A phenylalanine on a short helix near the N-terminus is the most distinctive residue of this site on a PAS domain-containing protein from Longimonas. The starting design, a 64-residue minibinder, meets that ring with its first two helices and lays its third along a neighboring, largely nonpolar surface.

Target sequence: MPRLVTHASHLSFLTRLQQPMTTHASPVSAPASRPSSRSTAKEDTAPPIFSDSFWKRFQNGIDDFPVPVISVDETGTIQALSLAARRMLGYRAHDEIEPYFFTHVHGQNMHRVMRDLAHMVSAHTRRASWLVRLQTRGSRWRWFRIEAVNRLRAPEQCVVLRMRSV

Starting binder: MDEFLEAFEQFMEIFDAAPPDDQEEAFEEWEEYFREHGPDDPVNQYLFDFIKNFAEHKLRRRRR

Here is the predicted structure of the unmutated complex.
Amino acid sequence: MPRLVTHASHLSFLTRLQQPMTTHASPVSAPASRPSSRSTAKEDTAPPIFSDSFWKRFQNGIDDFPVPVISVDETGTIQALSLAARRMLGYRAHDEIEPYFFTHVHGQNMHRVMRDLAHMVSAHTRRASWLVRLQTRGSRWRWFRIEAVNRLRAPEQCVVLRMRSV
Amino acid sequence: MDEFLEAFEQFMEIFDAAPPDDQEEAFEEWEEYFREHGPDDPVNQYLFDFIKNFAEHKLRRRRR
């Protein structure tokens, strides 16, 4: 009786979990090799989008932001998108956008983003950086670099995502 | 270290590749698995909630 589970490969993930996977589980221990041989004043690669003036304007609404920014709450619900972020995703200023952020994230990238957000909501991490595919309005996947900063315990009460096209 | 995270990663690979009707069944199996085996760790509880909301959103789009 070894093959009772028909179509188990796509319906019963529990059976899948019992099989040894290839060792592609990347234990992203990214902190190990950042010994900071970059002590030069490189402000062009780290723009101060999270300055005091940024947060002051953020409380007035992020639609005025000149950079592509998305804010999400602790449940992963989008609170706001800047106009630049809407344009990067192919939306017009008042297009309806699915409010749950992870619906826009490619499945192969989603586990890392969810894990890092869960750590932020649990107050374990303050920042994350991702190279992820997001779905644009035309249902096409595009790569973006996203820098996330945890402001859930600040007056903003959100995680702020800055996007860059790659 | 994170058996739950590895299970989630495998679920997402199966879920993303499945046709829409099979996605609903895969999510139901995942929800039952987590209900019985889910850790009490706050991080993994948030992961469960994120996955649940994701699947519910995908299923609701099909009904509309």

All structures and binding outcomes here are computed predictions, and none is a measurement. Each candidate makes one or more swaps in the parent sequence, meaning the best binder up to that point.

## Candidate 1: positions 25 and 29

Consider glutamate 25 to methionine and glutamate 29 to leucine, both in helix 2. Glu25 has no stable partner, while Glu29 rests against target Ser12 and Phe13 and hydrogen bonds to their backbone. Predicted affinity is sharply lowered, and the parent sequence stays. The candidate cannot be placed reliably on the target. Leucine's inability to make those hydrogen bonds is a plausible cause, though the swaps are not separated.

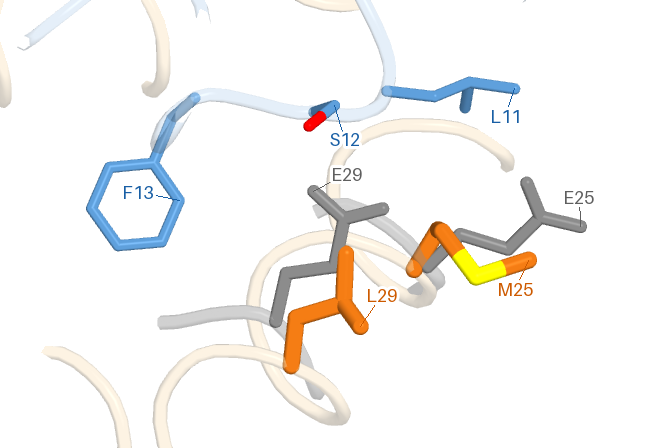
Glutamate 29 to leucine and glutamate 25 to methionine, overlaid on the parent pose, with old side chains gray, new ones orange, and target Leu11, Ser12 and Phe13 blue. In every panel, a dashed line is a polar contact in that particular model; the text follows the consensus of the predictions, so the two can differ.

## Candidate 2: positions 7, 22, 50 and 54

The swaps are alanine 7 to arginine, aspartate 22 to phenylalanine, phenylalanine 50 to methionine and phenylalanine 54 to isoleucine. Ala7 touches target Leu17, and Asp22 grazes Leu11. The two helix 3 rings together cover a target patch that includes Phe102, Met110, Met114 and Leu117. With these swaps, predicted binding weakens greatly, and no convincing complex emerges. Losing both broad aromatic faces may leave the patch poorly filled, but any of the four changes could contribute.

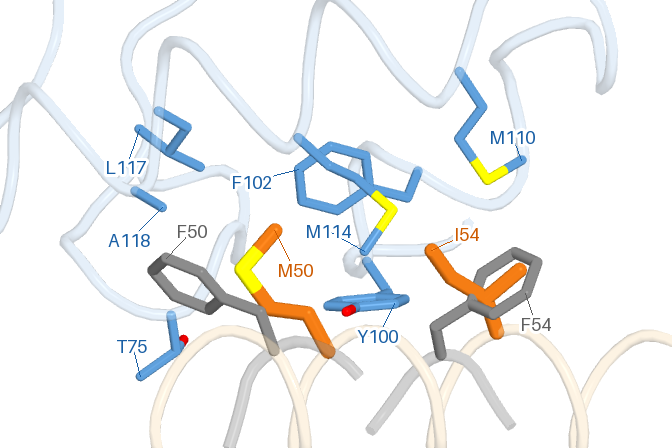
Phenylalanine 50 to methionine and phenylalanine 54 to isoleucine, near target Tyr100, Phe102, Met110 and Met114.

## Candidate 3: position 29

Looking at glutamate 29 to alanine, which removes the carboxylate bonded to the backbone of target Ser12 and Phe13, the predicted verdict is strongly unfavorable. The binder again has no dependable placement. This single swap suggests that the starting design relies on those hydrogen bonds to position helix 2.

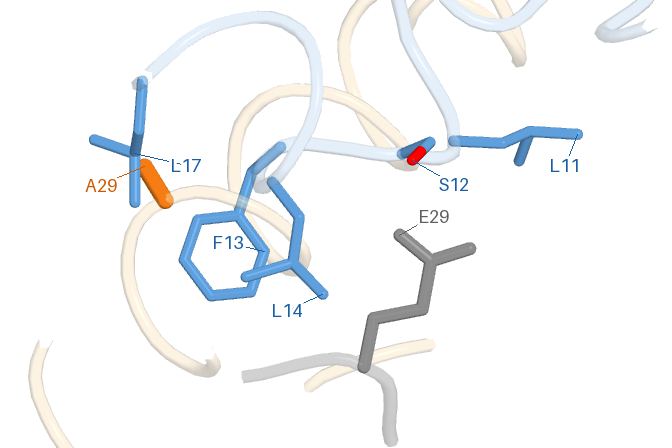
Glutamate 29 to alanine, overlaid on the parent pose beside target Ser12, Phe13 and Leu14.

## Candidate 4: positions 9 and 53

Here glutamate 9 to lysine and asparagine 53 to arginine are examined. Glu9 in helix 1 touches target His111, and Asn53 in helix 3 lies against target Tyr100. Predicted binding is enhanced, and this becomes the parent sequence.

Both positions keep their partners, and Arg53 adds hydrogen bonds to target Thr77 and the Thr75 backbone. The binder shifts, giving up the polar links from its His57 and Arg61 to target Glu98. Arginine's long reach and multiple donors offer a likely explanation, although Lys9 may share the credit.

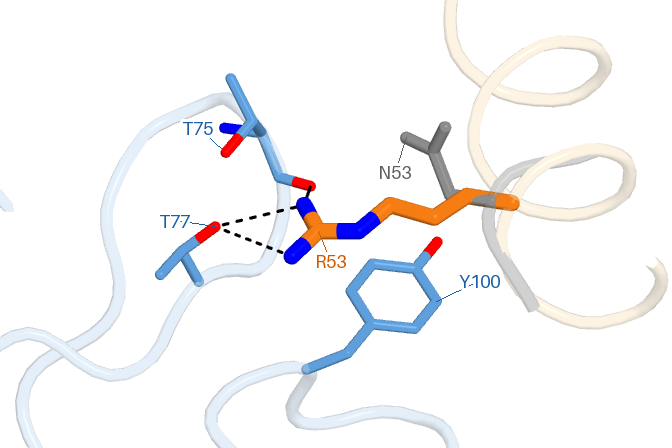
Asparagine 53 to arginine, with target Thr75, Thr77 and Tyr100.

## Candidate 5: position 50

Consider phenylalanine 50 to tyrosine. This helix 3 ring sits in a pocket of target Thr75, Phe102, Met114, Leu117 and Ala118. Predicted affinity is neither raised nor lowered, and the swap is not kept. Tyrosine preserves the packing and adds a hydrogen bond to the backbone of target Glu74, which may only repay the cost of taking its hydroxyl out of water.

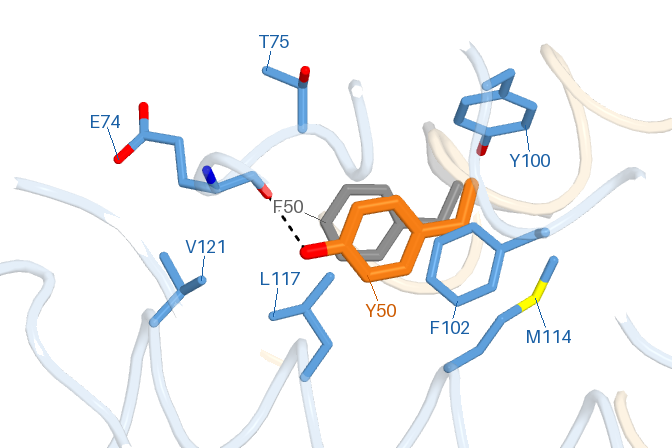
Phenylalanine 50 to tyrosine, among target Glu74, Thr75, Phe102, Met114 and Leu117.

## Candidate 6: position 6

Glutamate 6 to arginine reverses a helix 1 charge that has no consistent target contact. With this swap, predicted binding holds steady, and the parent sequence stands. Arginine finds no partner either, so the charge probably matters little here.

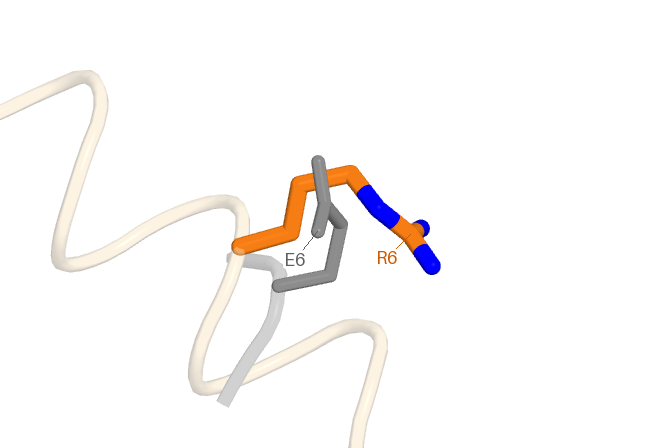
Glutamate 6 to arginine, with no target residue near enough to draw.

## Candidate 7: positions 13 and 51

Glutamate 13 to glutamine comes with isoleucine 51 to lysine. Glu13 in helix 1 only brushes target Arg16, as Ile51 in helix 3 does target Met114. Looking at the pair, the computed verdict is strongly unfavorable, and no reliable bound arrangement is found. Such light contacts do not explain the loss. Lysine may put a charge where the helical bundle needs nonpolar packing.

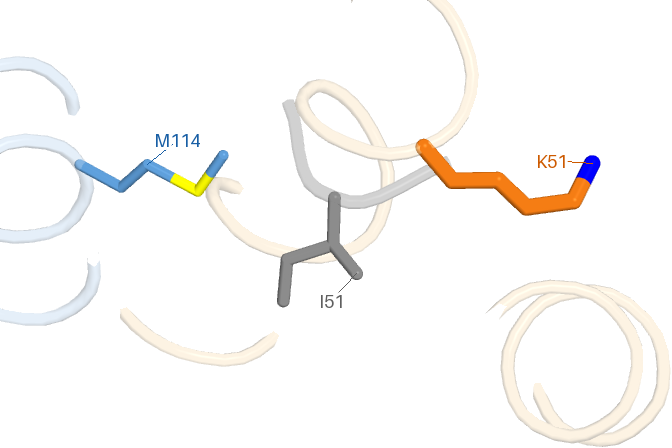
Isoleucine 51 to lysine, overlaid on the parent pose near target Met114.

## Candidate 8: position 32

Here glutamate 32 to alanine is examined, at a helix 2 position with no lasting target contact. Modelled binding is essentially unaffected, and the swap is left behind. Alanine also stays clear of the target, which suggests that this position lies outside the interface.

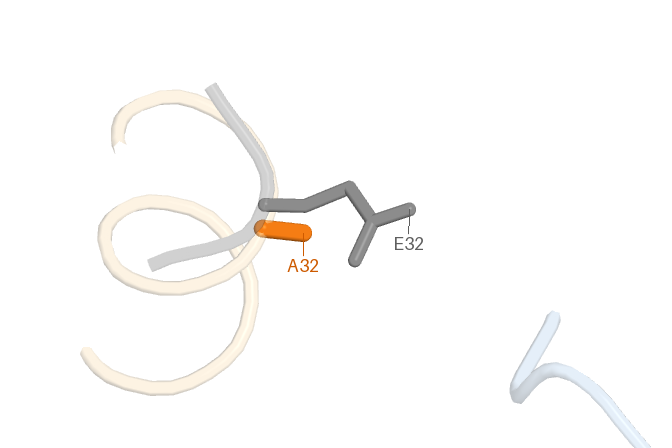
Glutamate 32 to alanine, with no target residue in drawing range.

## Candidate 9: positions 30 and 46

Consider tryptophan 30 to tyrosine and tyrosine 46 to threonine. Trp30 in helix 2 meets target Phe13, and Tyr46 in helix 3 covers target Ala118, Val121 and Ser122. Predicted affinity is raised, and both swaps are carried forward.

Tyr30 keeps an aromatic ring against Phe13. Thr46 retains Ala118 and Val121 and hydrogen bonds to Ser122, which now also engages binder Val43 and the backbone of binder Pro42. A smaller side chain may let this end of helix 3 settle closer, but neither swap is tested alone.

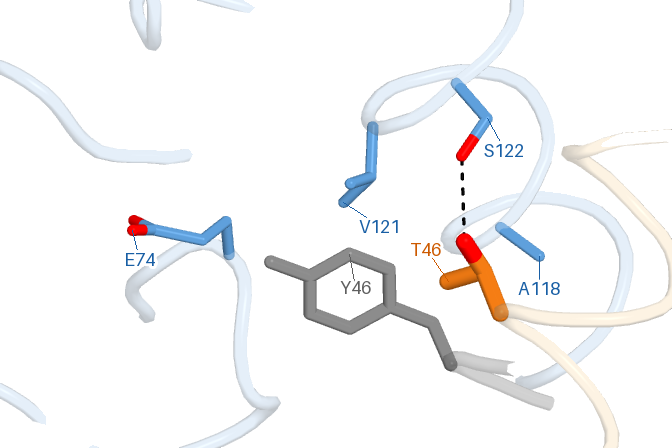
Tyrosine 46 to threonine, with target Ala118, Val121 and Ser122.

## Candidate 10: positions 5, 12, 47 and 50

This candidate combines leucine 5 to glutamate, methionine 12 to leucine, leucine 47 to isoleucine and phenylalanine 50 to tyrosine. The first three old residues touch target His111, Met110 and Met114 respectively, and Phe50 fills its pocket. With these swaps, predicted binding improves, and all four enter the parent sequence.

Glu5 forms a salt bridge with target Arg115. Leu12 spreads across target Met110, His111 and Met114, Ile47 moves onto Arg115 and Ala118, and Tyr50 bonds to the Glu74 backbone. Because Tyr50 alone is neutral in candidate 5, the gain probably involves the new charge pair or the rearranged aliphatic packing.

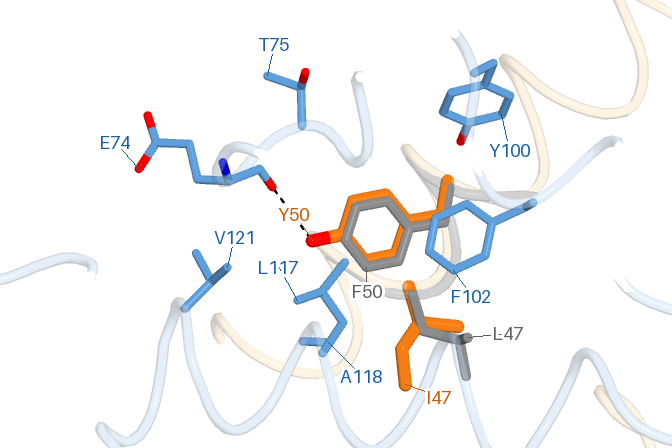
Phenylalanine 50 to tyrosine and leucine 47 to isoleucine, with target Glu74, Phe102, Leu117 and Ala118.

## Candidate 11: positions 54 and 57

Phenylalanine 54 to lysine and histidine 57 to lysine alter helix 3. Phe54 lies on target Phe102, Thr103 and Met110, and His57 on target Glu98 and Thr103. The predicted verdict on the pair is strongly unfavorable.

Lys54 keeps only Met110. Lys57 gains a salt bridge to Glu98, but the binder's hydrogen bonds to target Ser122 disappear. A new charge pair apparently cannot make up for losing an aromatic ring on a nonpolar patch, although the two effects are not isolated.

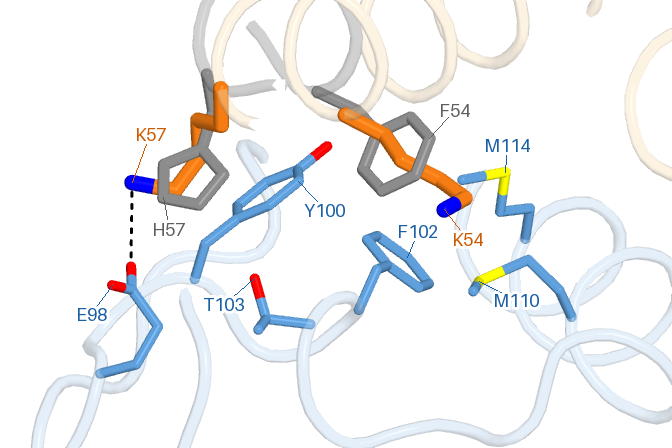
Phenylalanine 54 to lysine and histidine 57 to lysine, with target Glu98, Phe102, Thr103 and Met110.

## Candidate 12: positions 16 and 29

Here aspartate 16 to methionine and glutamate 29 to asparagine are examined. Asp16 in helix 1 touches target Gly107, while Glu29 by now only skims target Phe13 and Leu14. Predicted binding is about unchanged, and neither swap is kept.

The binder shifts, with Met16 free of the target and Asn29 against Leu14. Position 29 may tolerate change because the parent sequence no longer depends on its original hydrogen bonds, or because asparagine is still polar.

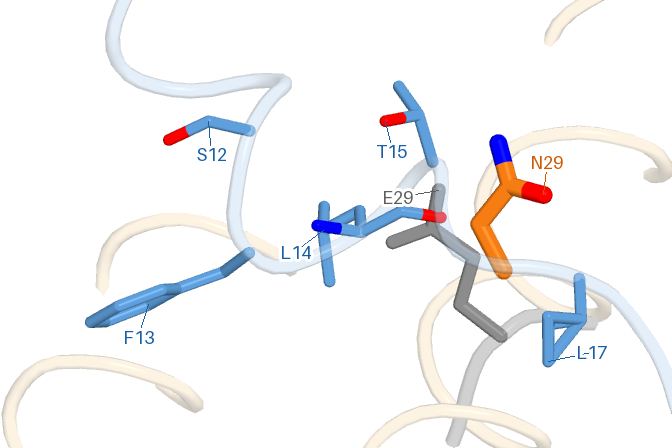
Glutamate 29 to asparagine, with target Ser12, Phe13 and Leu14.

## Candidate 13: positions 46 and 53

Consider threonine 46 to asparagine and arginine 53 to valine. Thr46 touches target Ala118 and bonds to Ser122, while Arg53 lies on target Tyr100 and bonds to Thr77. Predicted affinity is greatly lowered, and the model yields no trustworthy pose. Valine lacks arginine's reach and donors, and asparagine lacks threonine's methyl group, so helix 3 may lose its hold at either point or both.

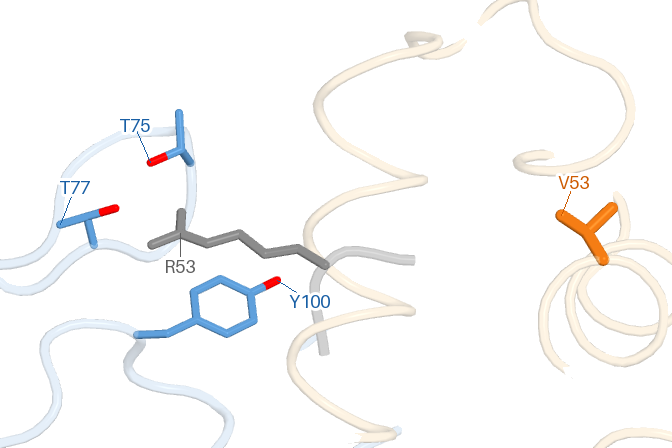
Arginine 53 to valine, overlaid on the parent pose with target Thr75, Thr77 and Tyr100.

## Candidate 14: position 16

With aspartate 16 to leucine, at the helix 1 position resting on target Gly107, predicted binding improves, and the swap joins the parent sequence. Leu16 itself hardly reaches Gly107. Elsewhere, binder Glu5, Leu12 and Ile47 gain contact with target His111, Gly107 and Met114 respectively, while some other contacts lapse.

The contacts give no clear explanation. Leucine favors a helix more than aspartate does, but so does methionine, which brings no gain alongside Asn29 in candidate 12.

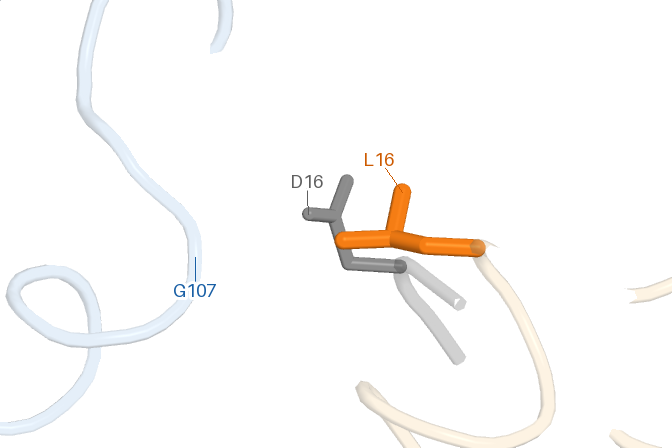
Aspartate 16 to leucine, beside target Gly107.

## Candidate 15: position 13

Looking at glutamate 13 to glutamine, where Glu13 now forms a salt bridge with target Arg16, the predicted verdict is neutral, and the parent sequence stays. Gln13 makes only glancing contact with Arg16, so the bridge seems to contribute little. This points to Lys51 as the likelier problem in candidate 7, though the parent sequence differs.

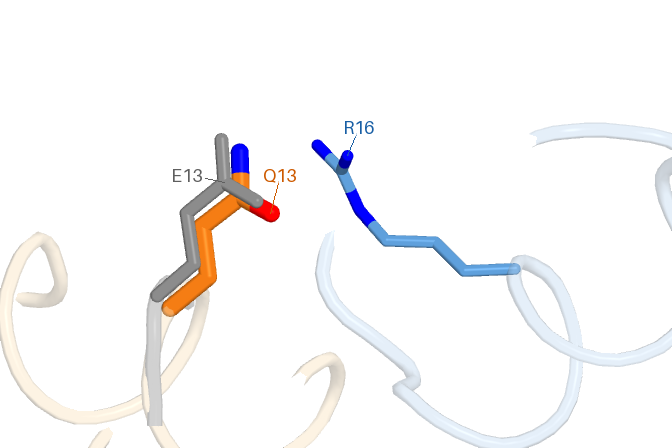
Glutamate 13 to glutamine, beside target Arg16.

## Candidate 16: positions 25 and 33

Here glutamate 25 to histidine and tyrosine 33 to serine are examined in helix 2. Glu25 grazes target His7, and Tyr33 leans on target Leu17. Computed binding is largely unaffected, and the swaps are not retained. The pose shifts and neither new residue holds a contact, suggesting that this edge of the interface is dispensable.

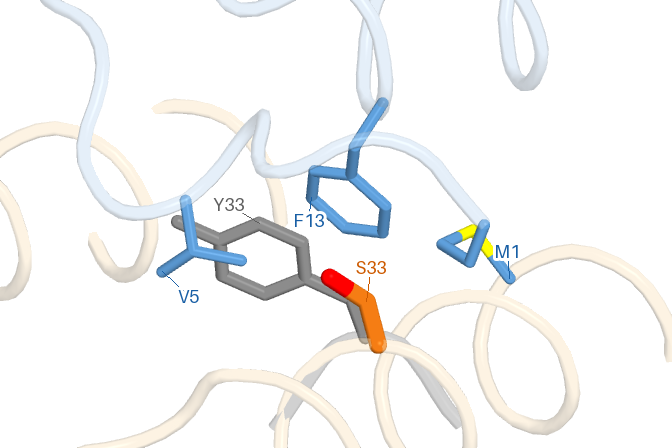
Tyrosine 33 to serine, with the parent binder overlaid on the new pose near target Met1, Val5 and Phe13.

## Candidate 17: position 3

Consider glutamate 3 to alanine, early in helix 1, where Glu3 just reaches target Met21. Expected affinity is neither raised nor lowered, so the parent sequence stands. Ala3 has no regular partner, and the lost contact is probably too marginal to matter.

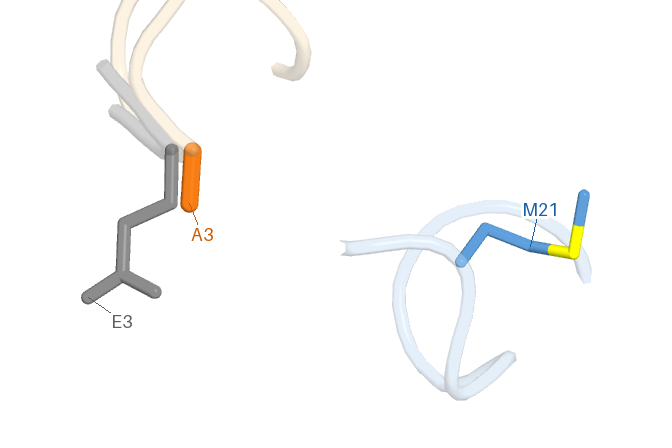
Glutamate 3 to alanine, near target Met21.

## Candidate 18: positions 2, 4, 29 and 50

The swaps are aspartate 2 to isoleucine, phenylalanine 4 to glutamine, glutamate 29 to threonine and tyrosine 50 to tryptophan. Asp2 and Phe4 have no persistent target contact, Glu29 touches target Phe13, and Tyr50 occupies the pocket beside target Phe102. With these swaps, predicted binding weakens, and none is kept.

Ile2 and Gln4 remain unengaged, and Thr29 meets target Leu14. Trp50 adds contact with target Val121 and a bond to the Thr75 backbone, while binder Phe11 loses target Phe13. The larger ring might disturb the fit elsewhere, but the other swaps could equally be responsible.

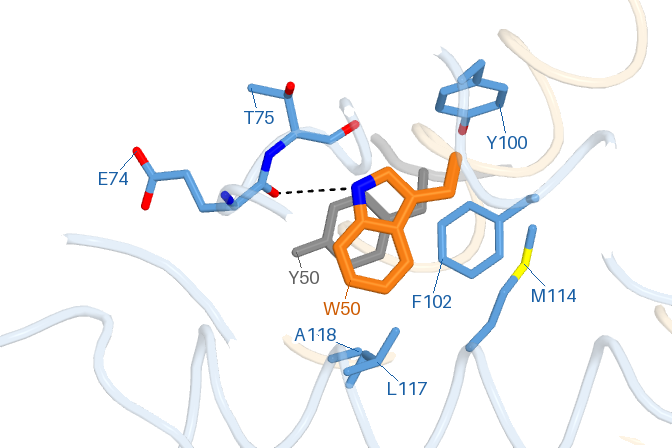
Tyrosine 50 to tryptophan, among target Glu74, Thr75, Phe102, Met114 and Leu117.

## The resulting design and what the predictions favor

The best design is candidate 14: MDEFEEAFKQFLEIFLAAPPDDQEEAFEEYEEYFREHGPDDPVNQTIFDYIKRFAEHKLRRRRR

It carries Glu5, Lys9, Leu12, Leu16, Tyr30, Thr46, Ile47, Tyr50 and Arg53. Its predicted binding is far better than that of the starting design, and its interface is modelled with confidence.

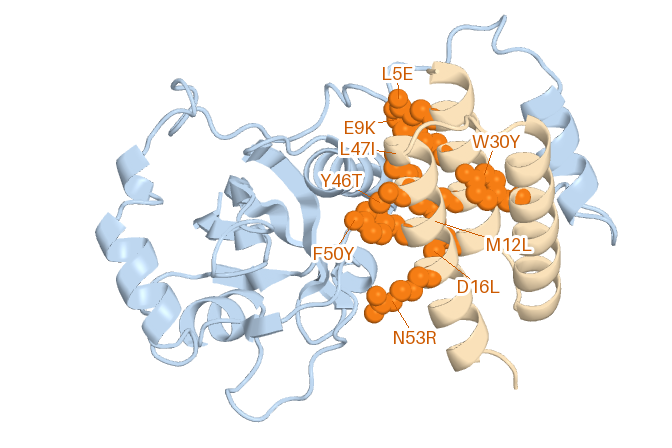
The whole final complex, with the target pale blue, the binder pale orange and side chains that differ from the start as orange spheres.

The predictions favor a binder anchored by helix 3. Position 50 suits phenylalanine or tyrosine in the pocket around target Phe102, Met114 and Leu117, with phenylalanine at 54 covering target Met110 and aliphatic residues at 47 and 51 beside Met114. Around this nonpolar center, the favored designs have a small threonine at 46 against target Ala118 and an arginine at 53 reaching target Thr75 and Thr77.

On helix 1, they favor nonpolar Phe8 and Leu12 against target Met110, and leucine over aspartate at 16. Target Phe13 is enclosed by binder Phe11, Ile14, Glu29 and Tyr30. Glutamate is the safest choice at 29, especially where it bonds to the target backbone. Binder positions 3, 6, 13, 32 and 33 each accept a swap with little predicted effect.

The predictions argue against alanine or leucine at 29 in the starting pose. Less certainly, since these swaps come in groups, they also disfavor lysine at 51, a nonaromatic residue at 54, and giving up Thr46 and Arg53 together.